Recognition of a fungal cofilin-family protein by a helical minibinder

The target is a cofilin/tropomyosin family protein from the Taphrinomycotina fungi, or possibly one domain of it. Its site combines a helical stretch bearing leucines and lysines, a loop containing an exposed isoleucine, and a run of acidic side chains.

Target sequence: MASESRLFSLSHDTEQLIRKFRLGGAKLGNAYISFSINKQTHAIAASAGIEQIESVDDLVDDLPDNTPRYVLLTYALQYKNDSGRKADKLALIYWIPRTASTEMATLYASAKVWFQEKCDVAKVLEIREADDLTEEFLEERLR

Starting binder, 63 residues with two helices: NPFDEMSDAEFERLYEAALRAMIQGGEGGMSPEEYEALFELFPELVRLRRRRKKKKKKKKKKR

Structure prediction before any mutation:
Amino acid sequence: MASESRLFSLSHDTEQLIRKFRLGGAKLGNAYISFSINKQTHAIAASAGIEQIESVDDLVDDLPDNTPRYVLLTYALQYKNDSGRKADKLALIYWIPRTASTEMATLYASAKVWFQEKCDVAKVLEIREADDLTEEFLEERLR
Amino acid sequence: NPFDEMSDAEFERLYEAALRAMIQGGEGGMSPEEYEALFELFPELVRLRRRRKKKKKKKKKKR
Repeated sequence: MASESRLFSLSHDTEQLIRKFRLGGAKLGNAYISFSINKQTHAIAASAGIEQIESVDDLVDDLPDNTPRYVLLTYALQYKNDSGRKADKLALIYWIPRTASTEMATLYASAKVWFQEKCDVAKVLEIREADDLTEEFLEERLR
Repeated sequence: NPFDEMSDAEFERLYEAALRAMIQGGEGGMSPEEYEALFELFPELVRLRRRRKKKKKKKKKKR
């Protein structure tokens, strides 16, 4: 469409943030970074810093009602202590609420694969309704 | 705990400075020892930041 001549980008600081987040894993516990796309520049940047959550509801409460986000999440599964592993499960939450404008939904859809590769995560979990993002959902999908 | 005496604005400034320093690392002139100390402290700052955010949210819901 109108953005064919323009690629998505991450600043050096954003790339370092992602790298440091991935390496900090188990020390952070359940934590996330929320990213947004600048519509004009196509730069993807963190909307805030690193957020820790005590429950999935904390993440749900932080999601904007009508705008998409990418959420890089580290989540401690029930089996973490049994395995003795330091790092928890890493996933990309693709928040694409039904109330998002077609323009914003299209923008986030177009960058998804590129951003997944930049984050180096195997799991992308699409969420369109806040009620679908639950601890049960995560436990099932991140096994 | 010294962080308990900070206003929310003071804490947010501390958090943002710590985050920037952690991202920049040695590029910001920080010694390896200083960086390691910051890296060990940062998860606690993240936890405290969340607790302050939750307190604000509970006050809004109950009022």

All structures and binding outcomes here come from computational prediction, and none has been measured. Each mutant is built on the best design so far, the incumbent, and compared with it. Swaps always refer to the binder.

The first mutant carries p.Val46Lys. Val46, in the second helix, packs against target Ile50, Glu51 and Gln52. The prediction reads as a probable loss in affinity, and the starting design stays. The mutant cannot be placed reliably on the target, perhaps because a charged side chain sits poorly against the isoleucine.

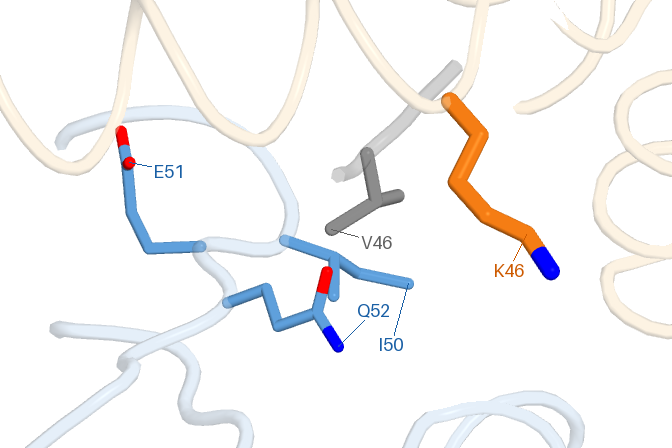
The p.Val46Lys swap overlaid on the earlier pose near target Ile50, Glu51 and Gln52, with the old side chain gray, the new one orange and target residues blue. These views use one predicted model apiece and draw its polar contacts as dashes; the text follows the consensus of the predictions, so the two can differ.

In the tail loop, p.Lys57Met replaces a lysine that only grazes target Asp61. The computed binding call is essentially no change, and the swap is not kept. Methionine finds no lasting partner, but there was apparently little to lose.

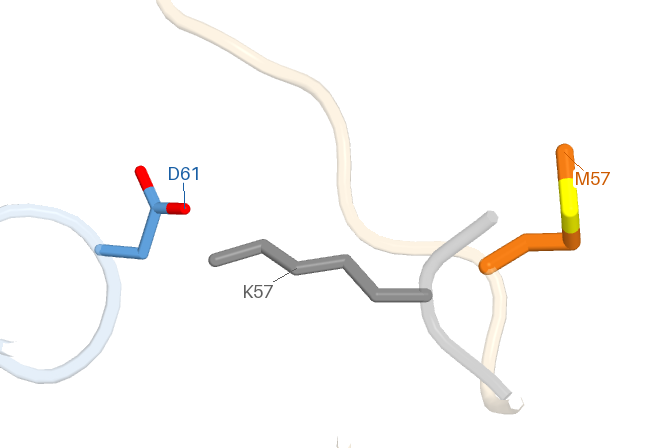
The p.Lys57Met swap beside target Asp61.

The next mutant combines p.Arg47Ala, p.Arg49Ile and p.Arg50His in the second helix. Arg47 hydrogen-bonds to the backbone of target Lys27 and lies against Gln52. Arg49 pairs with target Glu51, while Arg50 forms salt bridges with target Glu51 and Asp62, bonds to the Gln52 backbone and touches Asp58. The predicted grip is looser than before, and the incumbent stands. No dependable pose emerges. Removing positive charge opposite an acidic surface is a likely cause, though no single swap can be blamed.

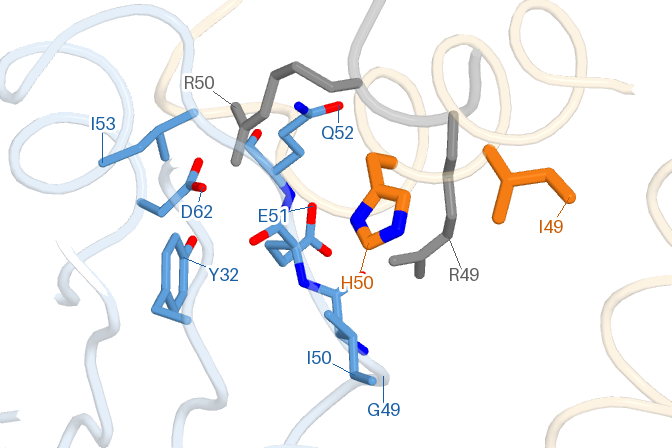
The p.Arg50His and p.Arg49Ile swaps overlaid on the earlier pose near target Ile50, Glu51, Gln52 and Asp62.

A single swap, p.Arg50Asp, alters the arginine that links target Glu51, Gln52, Asp58 and Asp62. In the model this binder plausibly binds worse, and it is dropped. Its placement is uncertain, but aspartate is too short to span those partners and would probably be repelled by their carboxylates.

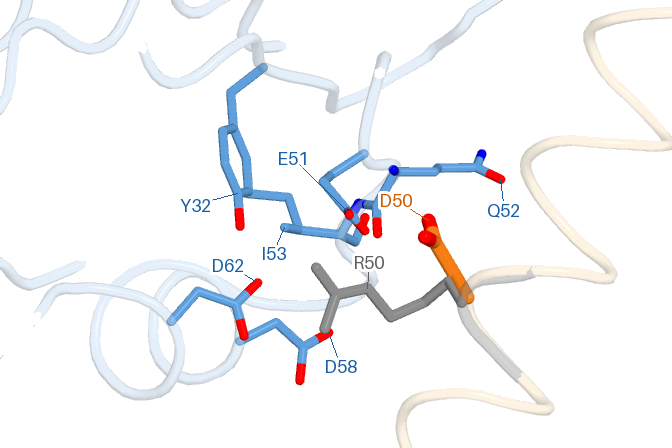
The p.Arg50Asp swap overlaid on the earlier pose near target Glu51, Gln52, Asp58 and Asp62.

In the first helix, p.Met22Lys changes a residue that brushes target Lys20 and Ile50. The computed result suggests no real difference in affinity, so Met22 stays. The lysine mutant has no trustworthy pose, and the tie may simply mean that methionine contributes little.

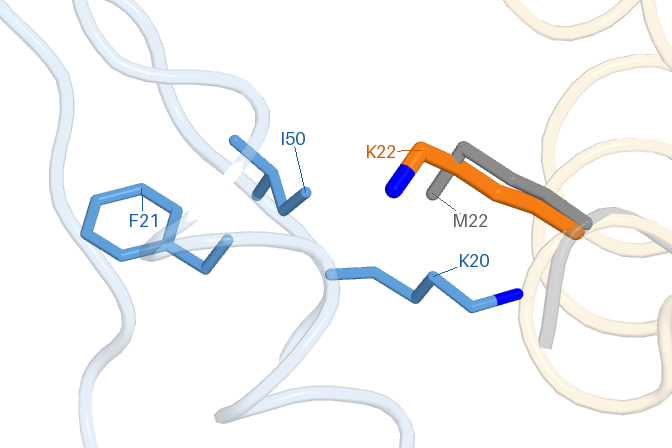
The p.Met22Lys swap overlaid on the earlier pose near target Lys20, Phe21 and Ile50.

With p.Glu40Leu, the second helix gives up a glutamate that pairs with target Lys27. The predicted call is no appreciable change, and the incumbent remains. The mutant's position is unresolved, although an exposed salt bridge is often worth little because water competes for its charges.

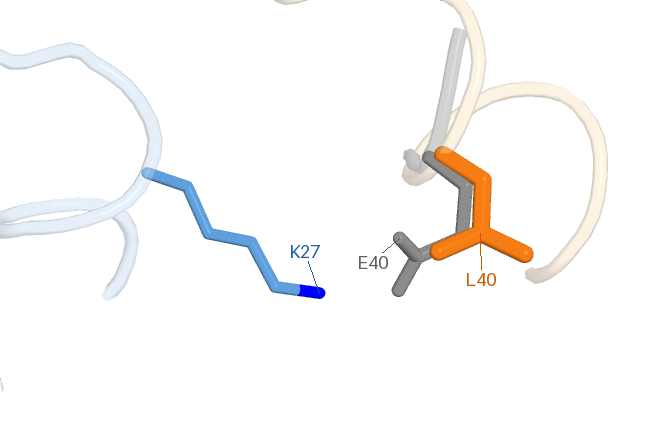
The p.Glu40Leu swap overlaid on the earlier pose beside target Lys27.

The swap p.Leu19Phe enlarges a first-helix residue in light contact with target Leu17 and Gly49. The modelled grip is looser, and leucine is retained. With no reliable pose, contacts cannot explain the loss; a rigid ring may fit badly so close to the target's loop.

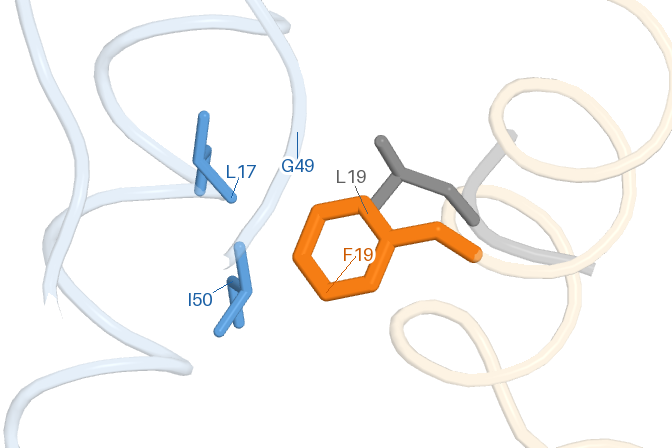
The p.Leu19Phe swap near target Leu17, Gly49 and Ile50.

Another mutant joins p.Val46Trp, p.Arg49Met and p.Lys53Arg along the second helix. Val46 rests on target Ile50, Glu51 and Gln52, Arg49 pairs with Glu51, and Lys53 skims Glu51 and Asp62. The model has it plausibly binding worse, and it is set aside. It settles into no clear position. Crowding by tryptophan or the missing Arg49 charge could each be responsible.

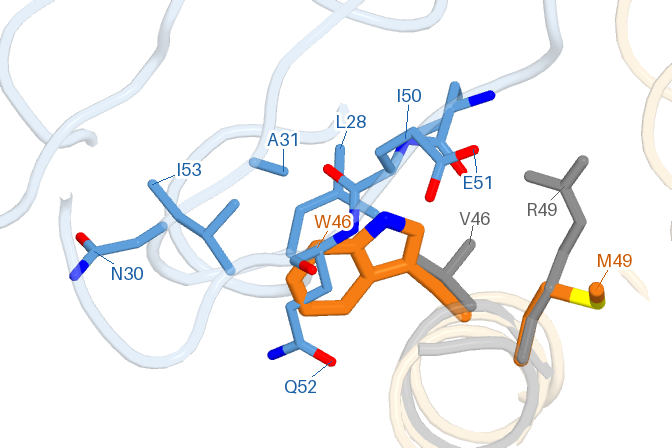
The p.Val46Trp and p.Arg49Met swaps overlaid on the earlier pose near target Leu28, Ile50, Glu51 and Gln52.

The swap p.Met22Tyr puts an aromatic ring where methionine brushes target Lys20 and Ile50. The prediction points to a large gain in affinity, and this mutant becomes the incumbent. Tyr22 lies against target Lys20. Elsewhere, binder Leu19 meets target Ile50, binder Phe42 meets Leu28, and binder Gln24 hydrogen-bonds to Asp13. Binder Ile23 leaves target Asp13, Tyr35 loses its bond to Lys20, and Phe39 eases off Lys27. A broad ring probably covers the hydrocarbon stem of Lys20 better than a flexible methionine or lysine can, helping the helices settle.

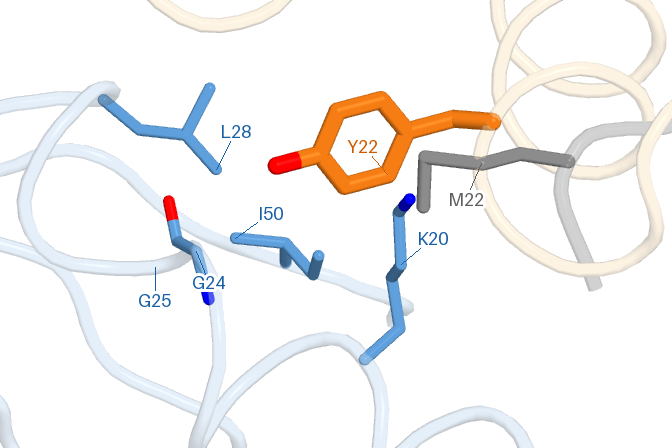
The p.Met22Tyr swap near target Lys20, Gly24, Leu28 and Ile50.

On this background, p.Arg51Glu reverses the charge of a second-helix residue that leans on target Glu54 and forms a salt bridge with it. The computed call is a large loss, so Arg51 stays. The new glutamate holds no steady contact, and the bridges from binder Lys53 to target Asp62 and from binder Lys57 to Asp61 vanish, although Tyr22 gains a bond to the target's Lys20 backbone. Repulsion likely pushes this end of the binder off the acidic patch.

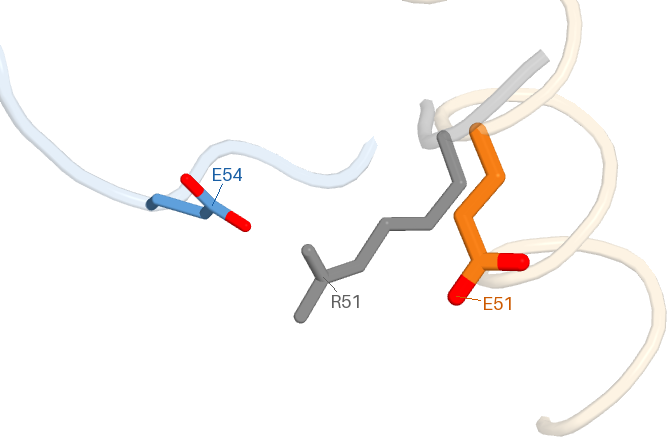
The p.Arg51Glu swap beside target Glu54.

The following mutant brings together p.Ile23Val, p.Val46Leu and p.Lys57Arg. In the incumbent, Ile23 of the first helix contacts target Gln16 and Leu17, Val46 contacts Gln52, and Lys57 pairs with Asp61. The predicted grip is tighter, and all three swaps pass into a new incumbent. Val23 keeps the same partners, Leu46 reaches target Leu28 and Ile50 as well as Gln52, and Arg57 lies on Asp61 while bridging to Asp62. Binder Pro43 shifts from target Leu28 to Lys27, and Arg47 loosens from Gln52. Fuller nonpolar packing and the reach of arginine may both help, but their shares cannot be separated.

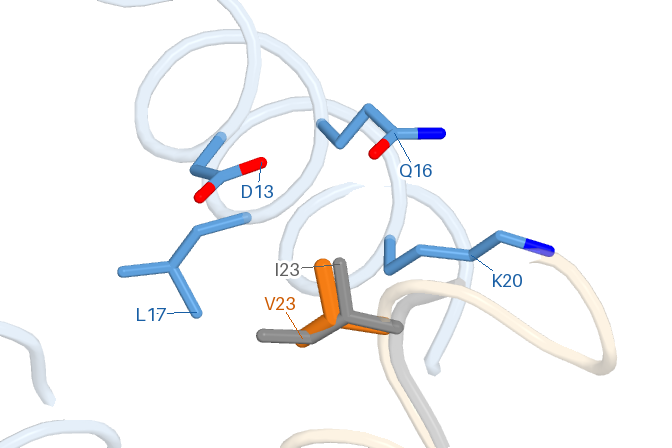
The p.Ile23Val swap near target Asp13, Gln16, Leu17 and Lys20.

Next come p.Gly26Leu, p.Phe42Leu and p.Arg47Lys together. Gly26, in the loop after the first helix, has no regular partner; Phe42, in the second helix, rests on target Ile50; and Arg47 grazes Gln52. This binder is expected to bind worse and is not adopted. Leu26, Leu42 and Lys47 only brush target Lys20, Leu28 and Gln52, respectively. Binder Tyr22 loses target Leu28, and Arg49 loses its bond to the Ala48 backbone. New contacts from binder Leu19 to target Gly49, Phe39 to Lys27 and Arg57 to Asp61 apparently fail to compensate.

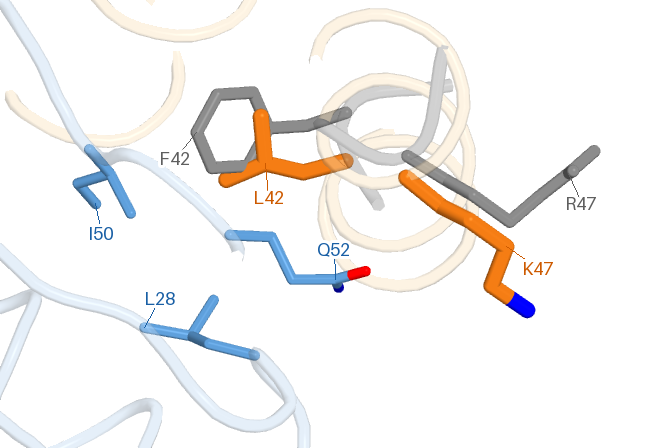
The p.Phe42Leu and p.Arg47Lys swaps near target Leu28, Ile50 and Gln52.

The combination of p.Phe39Val, p.Phe42Leu and p.Pro43Ala trims neighboring second-helix residues. Phe39 skims target Lys27, Phe42 covers Ile50, and Pro43 sits against Lys27. The prediction indicates a large loss in affinity, leaving the incumbent in place. No credible pose is found. The smaller side chains may leave too little nonpolar surface, or the helix may change shape.

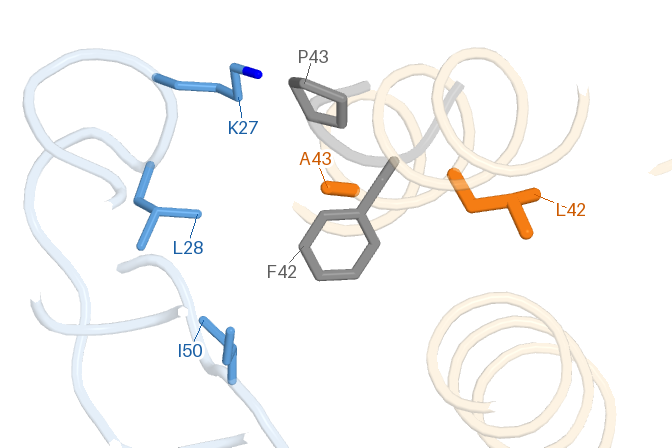
The p.Phe42Leu and p.Pro43Ala swaps overlaid on the earlier pose near target Lys27, Leu28 and Ile50.

Taken alone, p.Pro43Ala removes the ring that sits against target Lys27. The modelled call is a large loss, and proline is kept. The mutant again lacks a reliable pose, so this swap could by itself account for the preceding result. Proline may matter as much for shaping the helix as for its modest contact.

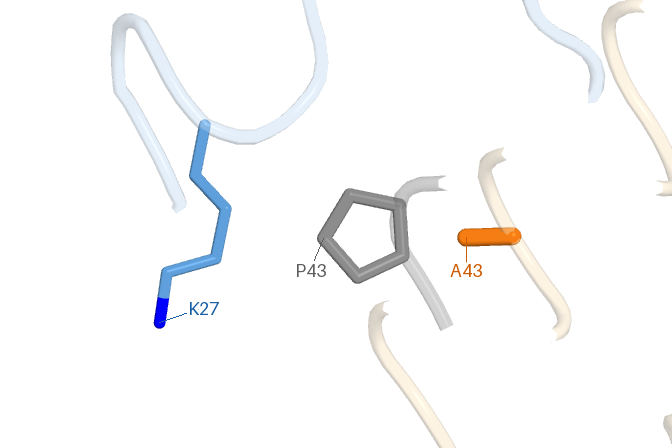
The p.Pro43Ala swap overlaid on the earlier pose beside target Lys27.

A further mutant carries p.Arg49Glu, p.Arg50Asn and p.Lys54Leu. Arg49 binds target Glu51 and the Ala48 backbone. Arg50 bridges target Glu51 and Asp62, bonds to the Gln52 backbone and lies along Ile53, Glu54 and Asp58. Binder Lys54 pairs with target Glu54 and Asp58. The computed grip is far looser, and the swaps are discarded. The complex is poorly defined, probably because together they strip positive charge from this face and add an acid.

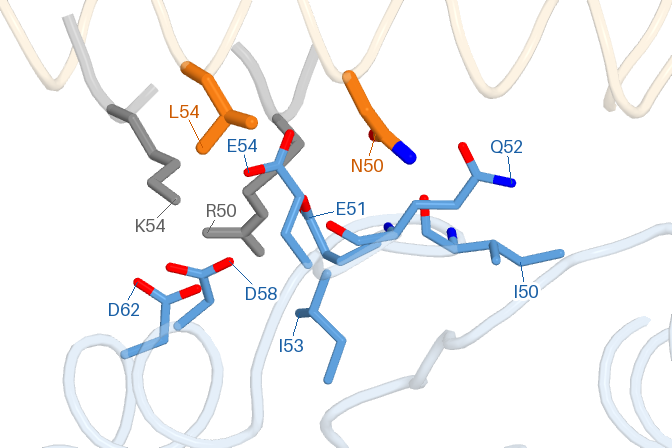
The p.Arg50Asn and p.Lys54Leu swaps near target Glu51, Gln52, Glu54, Asp58 and Asp62.

On its own, p.Phe42Leu replaces the ring that covers target Ile50. By prediction the binder plausibly binds worse, and Phe42 stays. Leu42 keeps no consistent contact. Binder Tyr22 and Leu46 both lose target Leu28, and Arg49 loses the Ala48 backbone, while Leu19 picks up target Gly49 and Phe39 picks up Lys27. The ring seems to support the surrounding nonpolar cluster, and its removal may explain much of the loss seen alongside p.Gly26Leu and p.Arg47Lys.

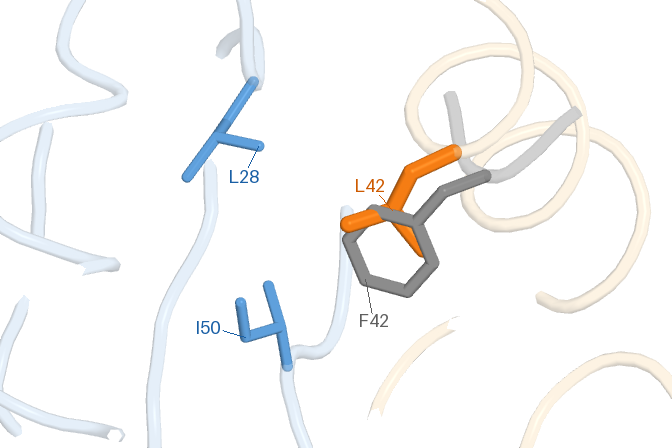
The p.Phe42Leu swap near target Leu28 and Ile50.

The best design overall carries p.Met22Tyr, p.Ile23Val, p.Val46Leu and p.Lys57Arg. It is predicted to bind far better than the starting design, with a confidently modelled interface.

Final binder: NPFDEMSDAEFERLYEAALRAYVQGGEGGMSPEEYEALFELFPELLRLRRRRKKKKRKKKKKR

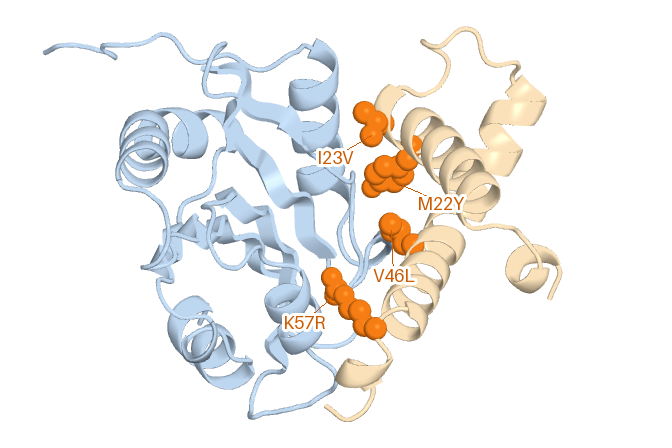
The whole final complex, with the target pale blue, the binder pale orange and the side chains that differ from the start as orange spheres.

The predictions favor a binder that fits closely around target Lys20, Leu28 and Ile50. On the binder, that means tyrosine at 22, phenylalanine at 42, proline at 43 and leucine rather than phenylalanine at 19. A medium aliphatic residue suits 46, although Leu46, like Val23 and Arg57, is supported only as part of a group. Hydrogen bonds from binder Tyr15, Gln24 and Glu27 to the target's Ile50 backbone, Asp13 and Gln16 complete this region, though none is tested directly.

Opposite target Glu51, Glu54, Asp58, Asp61 and Asp62, the predictions favor long, positive side chains at binder positions 49, 50, 51, 53, 54 and 57, with the clearest evidence for Arg50 and Arg51. They disfavor acids at 50 or 51, wholesale removal of this charge, lysine at 46, a smaller side chain at 42 and loss of the proline at 43.